# Redesigning a Minibinder Against a Streptomyces CAP Domain

The target is a CAP domain-containing protein from Streptomyces, and the binder is an 86-residue minibinder.

Target sequence: MAAPPGASLAAHDVQAAHAAARLPRNVEATRQAVIRLVNRERARAGCRPVRSHRTVTEAAQRHSGHMARDDSLSHRERGGSGPGNRLSAVGYDWRRAGEDIARGQRGAAEVVRDWVRSPEHRVVLTDCAFRHAGVGIDTGTDGRGPWWTLLLAVPS

Starting binder sequence: SLSQLIAYIAAQLAFVRRGGKDVRRRSSFEFKEEFTPAERRELRAHARAALAEVREAQARARRSGASEEAREALEEQREFLLRLLR

Folding the sequences together gives this model.
């Protein structure tokens, strides 16, 4: 009776629900909304749009997870890994890296508005040299999230 | 490119002058690009001026009992500027 897919359906659903609890509902739509809003501000600054990039997104998502687990809003992970190290670790060869991070904003509009309204964050997202971006979002488990990472890159 | 890095340094001074207290948001910028000797001299002048402000902000943070998060944010700014001065 216990066909492997059917027999483990309950366990599979628990594991899927556990993983989804750390990601916002519709995470990819939220990532795309962040990129769209960032590109709106970049256009106002005279820059070309950045394009979402699969490995840059992987690096950003992993970092949001690290921040959530460590309860630490930092560009450096335990072990000293910074944004450039994270790009290299996913096989992205870069010559410029920029990163804006945040904690607690409840959606794409709020987090991008907060970055745009902050000169030290806006200057990063409106650097016209950037070509690629990735967005990480981890809700965490303690109500202090979501943990947001916008990682921007110029390839070598 | 040099102008963008100088703009980044200048923009970070507002955060530094506030004592690193807005710790719900952080930004970071990294380069592998090379600069001419003249460009490096100009960059270093901006970095030295900013480092002086970071050191003052760190001293104020110690006297006022600033949170660990604010102290870490200021230390990250100090480390960034020291790398530019190497």
């Amino acid at each position: 009776m216990a066909a492997p897919p059917g027999a483990s359906l309950a366990a599979h659903d628990v594991q899927a629900a556990h993983a989804a609890a750390r990601l916002p509902r519709n995470v990819e739509a939220t990532r795309q909304a962040v990129i769209r809003l960032v590109n709106r501000e970049r256009a106002r600054a005279g820059c070309r749009p950045v394009r979402s990039h699969r490995t840059v997104t992987e690096a950003a998502q992993r970092h949001s997870g690290h921040m959530a687990r460590d309860d630490s809003l930092s560009h450096r992970e335990r072990g000293g890994s910074g944004p450039g190290n994270r790009l290299s670790a996913v096989g992205y060869d870069w010559r410029r890296a920029g990163e804006d991070i945040a904690r607690g904003q409840r959606g794409a509009a709020e987090v991008v508005r907060d970055w745009v309204r902050s000169p030290e964050h806006r200057v990063v997202l409106t650097d016209c040299a950037f070509r690629h971006a990735g967005v990480g979002i981890d809700t965490g488990t303690d109500g202090r999230g979501p943990w947001w990472t916008l990682l921007l890159a110029v390839p070598s | 490119s040099l102008s963008q890095l100088i703009a980044y340094i200048a923009a970070q001074l507002a955060f530094v002058r506030r004592g690193g207290k807005d710790v719900r948001r952080r930004s970071s910028f990294e380069f592998k690009e090379e600069f001419t000797p003249a460009e490096r001299r100009e960059l270093r002048a901006h970095a030295r001026a900013a480092l002086a402000e970071v050191r003052e902000a760190q001293a104020r943070a110690r006297r006022s009992g600033a949170s660990e998060e604010a102290r870490e944010a200021l230390e990250e700014q100090r480390e960034f500027l020291l790398r530019l001065l190497r």

No binding was measured here: the structures and the outcomes alike were computed by a prediction model.

## Strand 1 and the helices beside it

Round 1 made two substitutions in the binder, K32A on strand 1 and E76K on helix 3. The pair is predicted to bind far worse, so the parent sequence stayed as it was. The K32 side chain had hydrogen-bonded to the backbone of target W94. A32 still touched W94 and R95 and kept its backbone pairing with R95, but that side-chain bond was gone. E76 had hydrogen-bonded to target S74, and K76 made only slight contact there. Both changes removed a polar anchor, which probably contributed, though the shares cannot be separated.

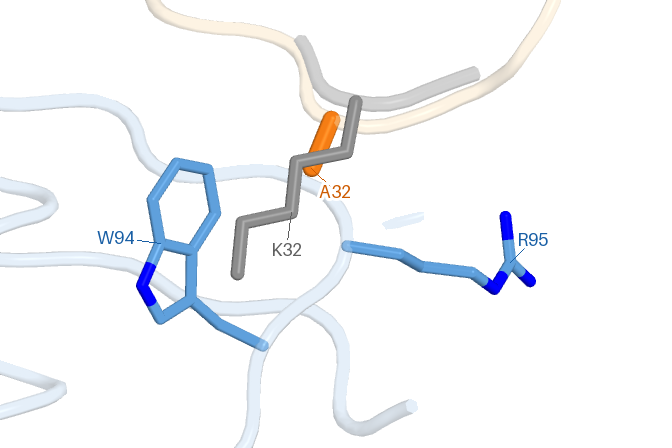
K32A on the binder, with target residues W94 and R95 in blue, the old side chain in gray and the new one in orange. Only one of the repeated predictions is pictured each time, with dashes for its possible hydrogen bonds; the text follows the consensus of the predictions, so the two can differ.

Round 2 combined R18S on helix 1 with R26A on strand 1. The double variant scored below the parent sequence, which was kept. R18 had formed a salt bridge with target E120, and S18 made no steady contact. At position 26, the backbone bonds to target I101 and H121 survived, but the arginine side chain's hydrogen bond to the backbone of L73 was lost, along with its contact with that residue. Alanine and serine are too short and carry no charge to replace an arginine, a likely reason for the drop.

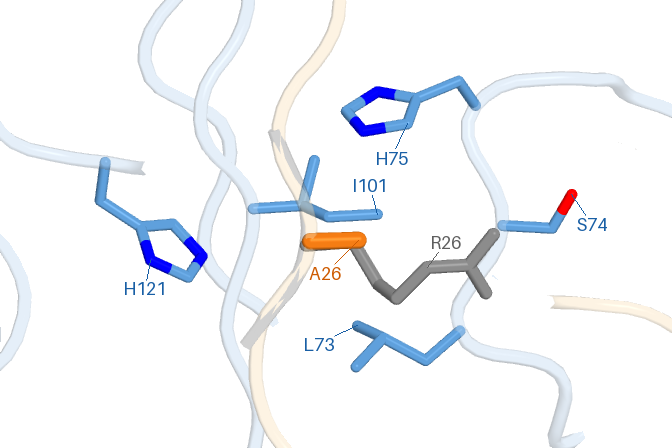
R26A on the binder, with target residues L73, S74, H75, I101 and H121.

Round 3 joined two strand 1 substitutions, S28T and E30D. This pair is predicted to bind better, and it became the new parent sequence. T28 kept the backbone bonds that S28 had made to target H75 and E99, and it also reached P83. D30 held on to E30's side-chain bond to the backbone of G84 and its contact with W94, while touching P83 and G84 as well. Threonine's extra methyl group offers a modest explanation for the new contact at P83, but the gain belongs to the pair.

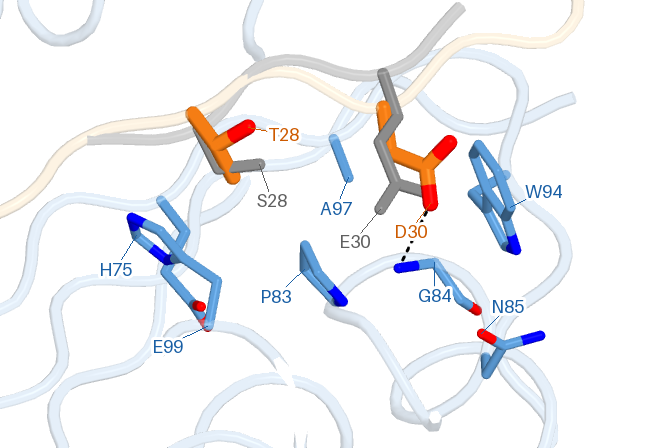
S28T and E30D on the binder, with target residues H75, P83, G84, W94, A97 and E99 among those drawn.

Round 4 tried R18Q on helix 1 together with D30K on strand 1. The calculation strongly disfavored the combination, and the parent sequence stood. Q18, like S18 before it, lost the salt bridge with target E120. K30 kept its backbone pairing with A97 and its contacts with P83 and W94, but no longer bonded to the backbone of G84. Target arginines R95 and R96 lie close by, so exchanging an acid for a base here was probably unfavorable.

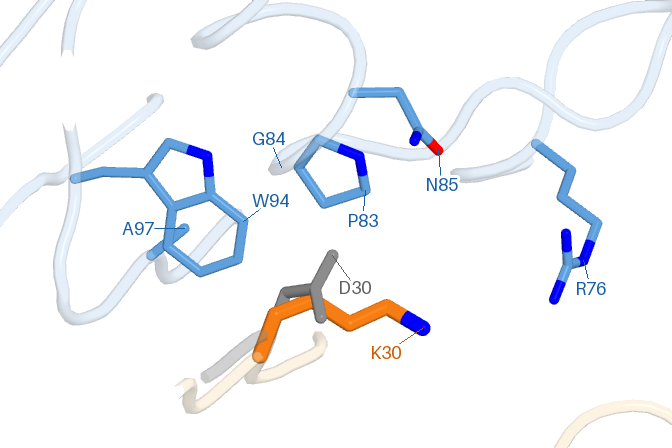
D30K on the binder, with target residues R76, P83, G84, W94 and A97 among those drawn.

## Where the strand begins

Round 5 placed S27L near the start of strand 1 and R83Y on helix 3. It scored far below the parent sequence, which was retained. The S27 side chain had bonded to the backbone of target E120. L27 kept the backbone bond to H75 and touched E120, H121 and V124, but leucine has no polar group with which to replace the lost bond. That may be part of the cost. R83 had sat near target R76, a like-charged neighbor, and Y83 made no steady contact. Relieving that clash did not rescue the pair.

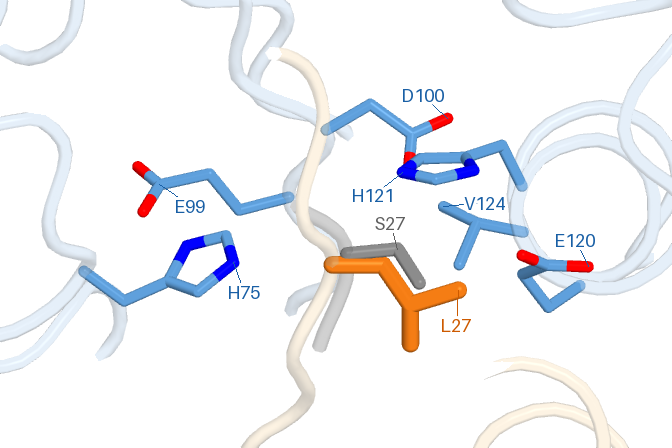
S27L on the binder, with target residues H75, E120, H121 and V124 among those drawn.

Round 6 introduced R24W, in the loop before strand 1, and S27E. The pair is predicted to bind far worse, and the parent sequence was unchanged. In the parent, R24 paired with target R103 through its backbone and also bonded to R103's backbone through its side chain, while S27 bridged H75 and E120. The model did not settle on a reliable placement for the double variant, so its contacts cannot explain the result.

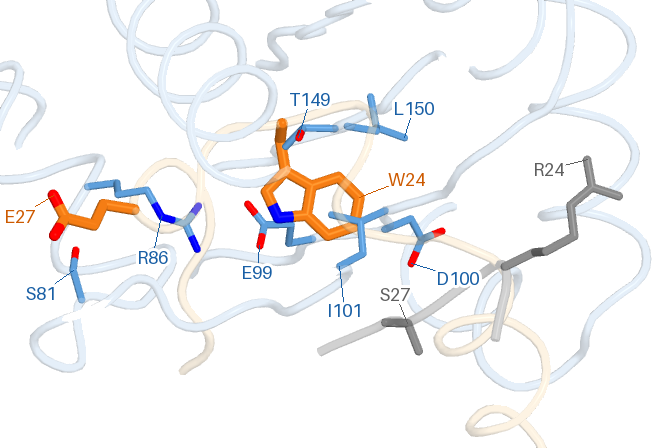
R24W and S27E on the binder, laid onto the earlier design's pose, with target residues E99, D100 and I101 among those drawn.

Round 7 paired R25L, at the start of strand 1, with E33D, in the loop after it. This combination scored above the parent sequence and replaced it. R25 had bonded to the backbone of target D114 and touched D114, W115 and H121. L25 gave up that bond and the contact with W115, but reached A102 while staying against D114 and H121. E33's salt bridge with R96 disappeared, and the neighboring E34 formed one with R95. These exchanges do not clearly account for the improvement.

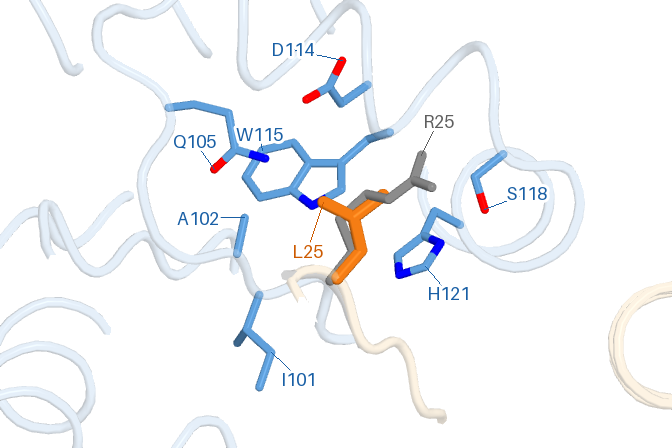
R25L on the binder, with target residues A102, D114, W115 and H121 among those drawn.

## Helix 1 and the middle of the strand

Round 8 changed F15W on helix 1 and R55E on helix 2. The pair is favored by the calculation and was carried forward as the parent sequence. W15 lay against target E120, just as F15 had, and position 55 made no steady contact with either residue. Tryptophan is the larger aromatic, which might help, but the contacts do not explain the gain.

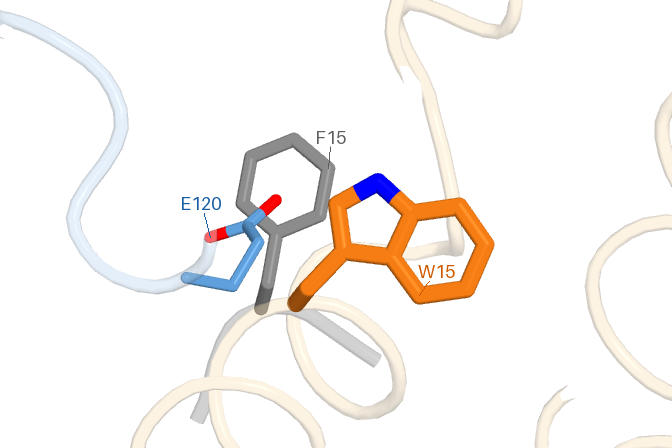
F15W on the binder, with target residue E120.

Round 9 tested two strand 1 substitutions, S27N and D30T. They scored far below the parent sequence, so neither was kept. N27 preserved every contact of S27: the bonds to target H75 and E120 and the touch on H121. T30 still lay against W94 and paired with A97, but lost the bond to the backbone of G84. On helix 1, Q4 and Y8 also lost contact with V123. Removing D30's negative charge near the target's arginines is a plausible contributor, as it was with D30K.

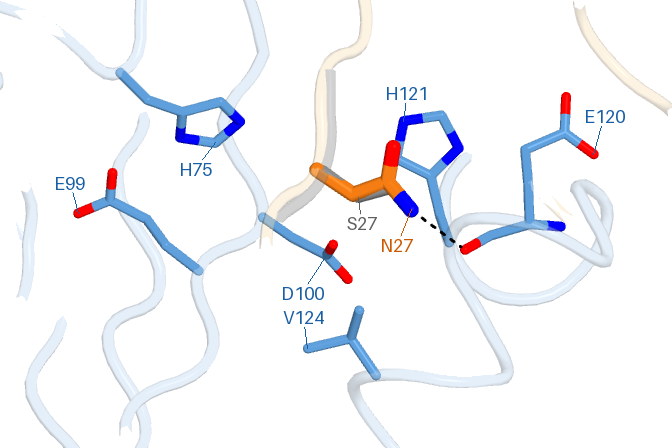
S27N on the binder, with target residues H75, E120, H121 and V124 among those drawn.

## The loop, helix 3 and their polar bonds

Round 10 made Q4V on helix 1 and R24S in the loop. Its score was level with the parent sequence, which remained in place. V4 lost Q4's side-chain bond to the backbone of target V123 but still touched D127. S24 kept the backbone pairing with R103, while the arginine's side-chain bond to R103 and salt bridge with D114 vanished. Why these losses carried no predicted penalty is not evident from the contacts.

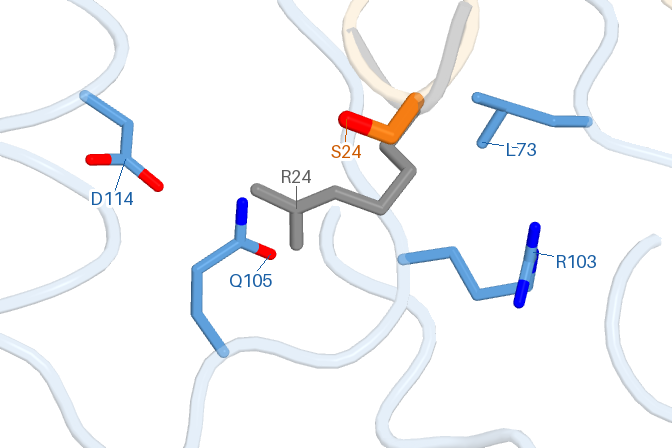
R24S on the binder, with target residues L73, R103, Q105 and D114.

Round 11 combined F31L on strand 1 with E76I on helix 3. It is predicted to bind worse, and the parent sequence was kept. F31 had only grazed the target, whereas L31 rested against R96. E76 had bonded to S74 and to the backbone of H75; I76 merely touched H75. Isoleucine's side chain cannot form hydrogen bonds, so the loss at 76 is the likelier cause, though the pair does not prove it.

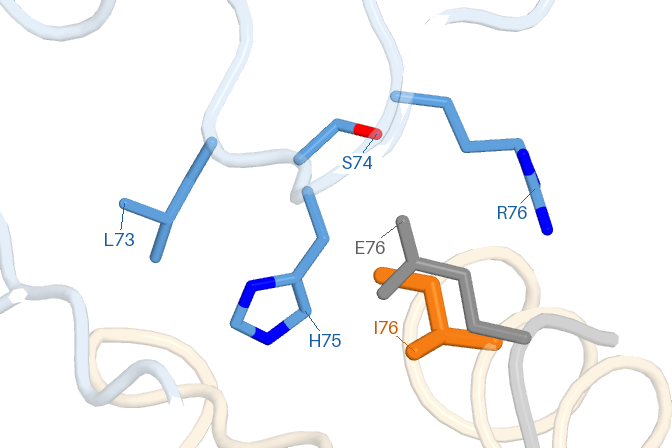
E76I on the binder, with target residues L73, S74, H75 and R76.

Round 12 put aromatics at two positions, R24F and K32Y. The calculation disfavored them, and the parent sequence held. F24 retained only the backbone pairing with target R103. Y32 touched W94 and R95 and kept its backbone pairing with R95, but lost K32's bond to the backbone of W94. Since S24 had shed the same side-chain contacts without an overall penalty, the loss at 32 is a reasonable suspect, though phenylalanine's bulk could also matter.

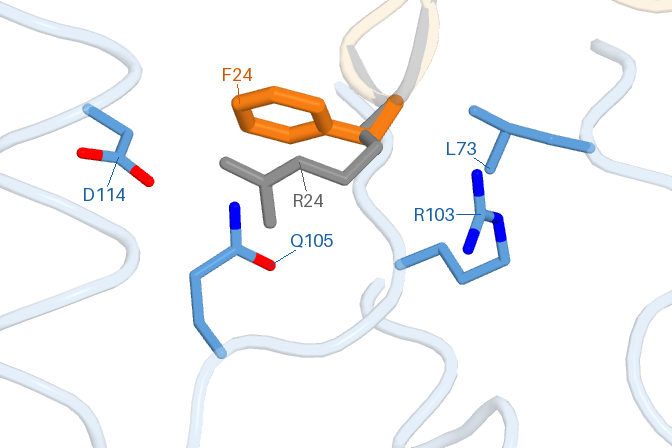
R24F on the binder, with target residues L73, R103, Q105 and D114.

## Positions 25 to 28 revisited

Round 13 restored two starting residues at once, L25R and T28S. The result is predicted to bind far worse, so L25 and T28 stayed. R25 regained its bond to the backbone of target D114 and its contact with W115, but no longer touched A102. S28 kept its backbone bonds to H75 and E99 and lost P83. Serine's smaller side chain may explain that last loss, but hardly the size of the drop.

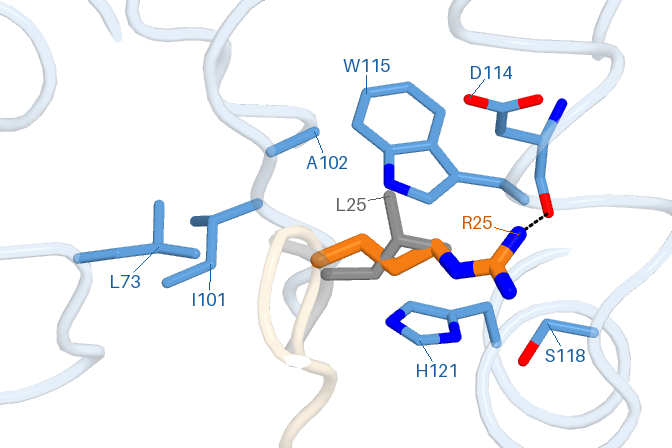
L25R on the binder, with target residues A102, D114, W115 and H121 among those drawn.

Round 14 joined Q12K on helix 1 with R26W on strand 1. It scored far below the parent sequence, which was retained. K12 stayed against target E120, as Q12 had. W26 kept its backbone bonds to I101 and H121 and gained contact with S74, but lost the arginine's side-chain bond to the backbone of L73. Aromatic bulk apparently did not make up for that polar link.

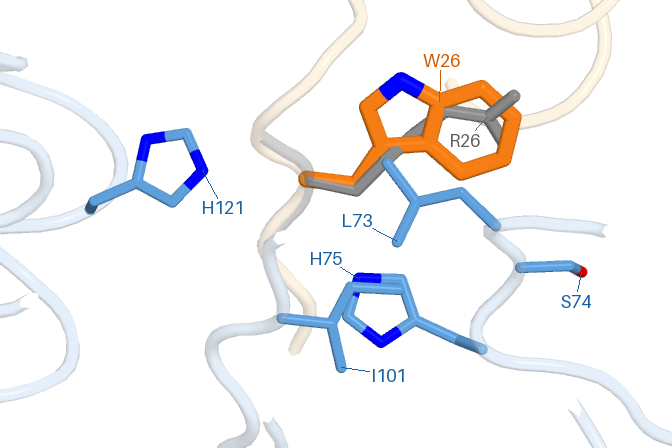
R26W on the binder, with target residues L73, S74, H75, I101 and H121.

Round 15 brought back L25R, this time with Q4R on helix 1. The score was about the same as the parent sequence's, which was kept. R4 reproduced Q4's bond to the backbone of target V123 and its contacts with V123 and D127, as a long polar side chain plausibly can. R25 again exchanged A102 for a bond to the backbone of D114. Arginine at 25 was therefore not costly in every setting, which casts some suspicion on T28S in round 13.

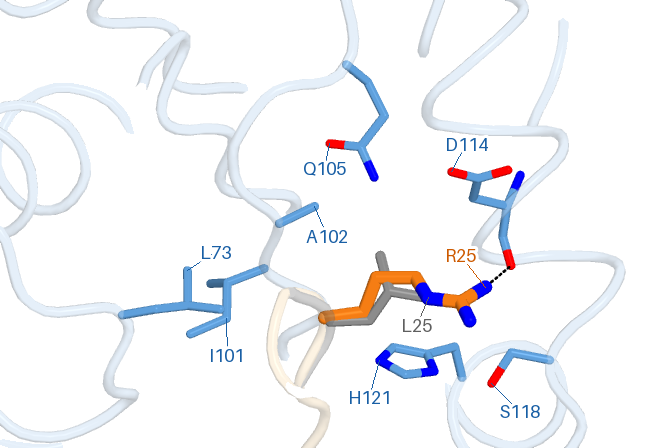
L25R on the binder, with target residues A102, D114 and H121 among those drawn.

## The acidic loop and the ends of the helices

Round 16 tried E34R in the loop after strand 1 and E76D on helix 3. The pair is strongly disfavored by the calculation, and the parent sequence stayed. E34 had formed salt bridges with target R95 and R96, and R34 made no steady contact. D76 lost E76's bonds to S74 and H75, leaving slight contact. A positive charge facing two arginines is a likely handicap, and aspartate's shorter reach may be another.

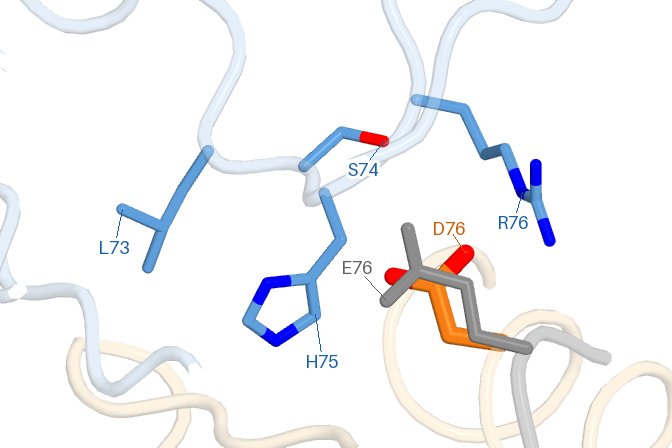
E76D on the binder, with target residues L73, S74, H75 and R76.

Round 17 made two helix 1 substitutions, Q4M and A11S. They are predicted to bind worse, and the parent sequence was not replaced. M4 still touched target V123 and D127 but lost the side-chain bond to V123's backbone. S11 kept A11's contacts with P119 and E120. The lost bond may matter, yet V4 lost it too without a penalty, so the cause remains open.

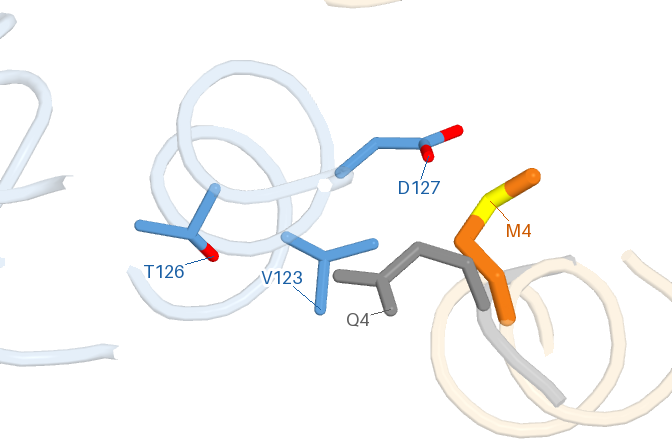
Q4M on the binder, with target residues V123, T126 and D127.

The overall best was thus the parent sequence set in round 8, carrying F15W, R25L, S28T, E30D, E33D and R55E. It is predicted to bind far better than the starting design.

Final binder sequence: SLSQLIAYIAAQLAWVRRGGKDVRLRSTFDFKDEFTPAERRELRAHARAALAEVEEAQARARRSGASEEAREALEEQREFLLRLLR

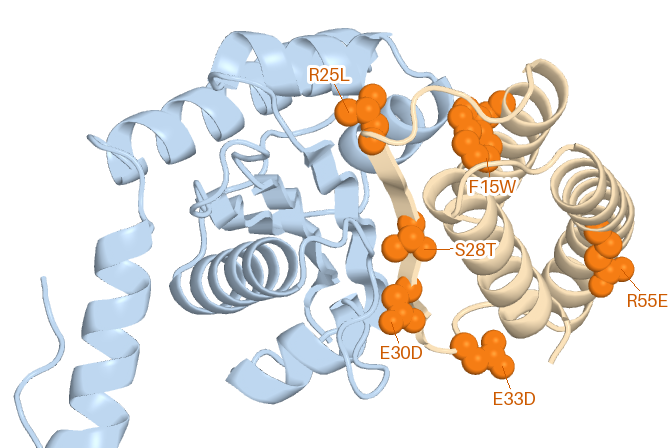
The whole final complex, with the target in pale blue, the binder in pale orange and the side chains that differ from the start as orange spheres.

## What this target wants from a binder

The predictions favor a strand, binder residues 26 to 32, that pairs with target residues 95 to 101 and adds side-chain bonds to the target's backbone. R26 and K32 did this with long, basic side chains, and every replacement tried there fell in a losing pair. Position 27 favored small, polar serine; even asparagine, which kept its contacts, was in a pair that scored far lower. Threonine was favored over serine at 28, and a short acid at 30.

Acids suited the ground near the target's arginines: D30 and E34 on the binder should not become basic. E76 seemed to need both its charge and its length, since lysine, isoleucine and aspartate all appeared in losing pairs. R18, facing target E120, looked worth keeping for the same reason of charge.

Other positions were more forgiving. Position 25 accepted leucine or, in one setting, arginine; position 4 accepted valine or arginine, though methionine was in a losing pair. Position 24 tolerated serine, but bulky aromatics there are best avoided. Because substitutions always came in twos, each of these lessons is a lead to test singly, not a settled rule.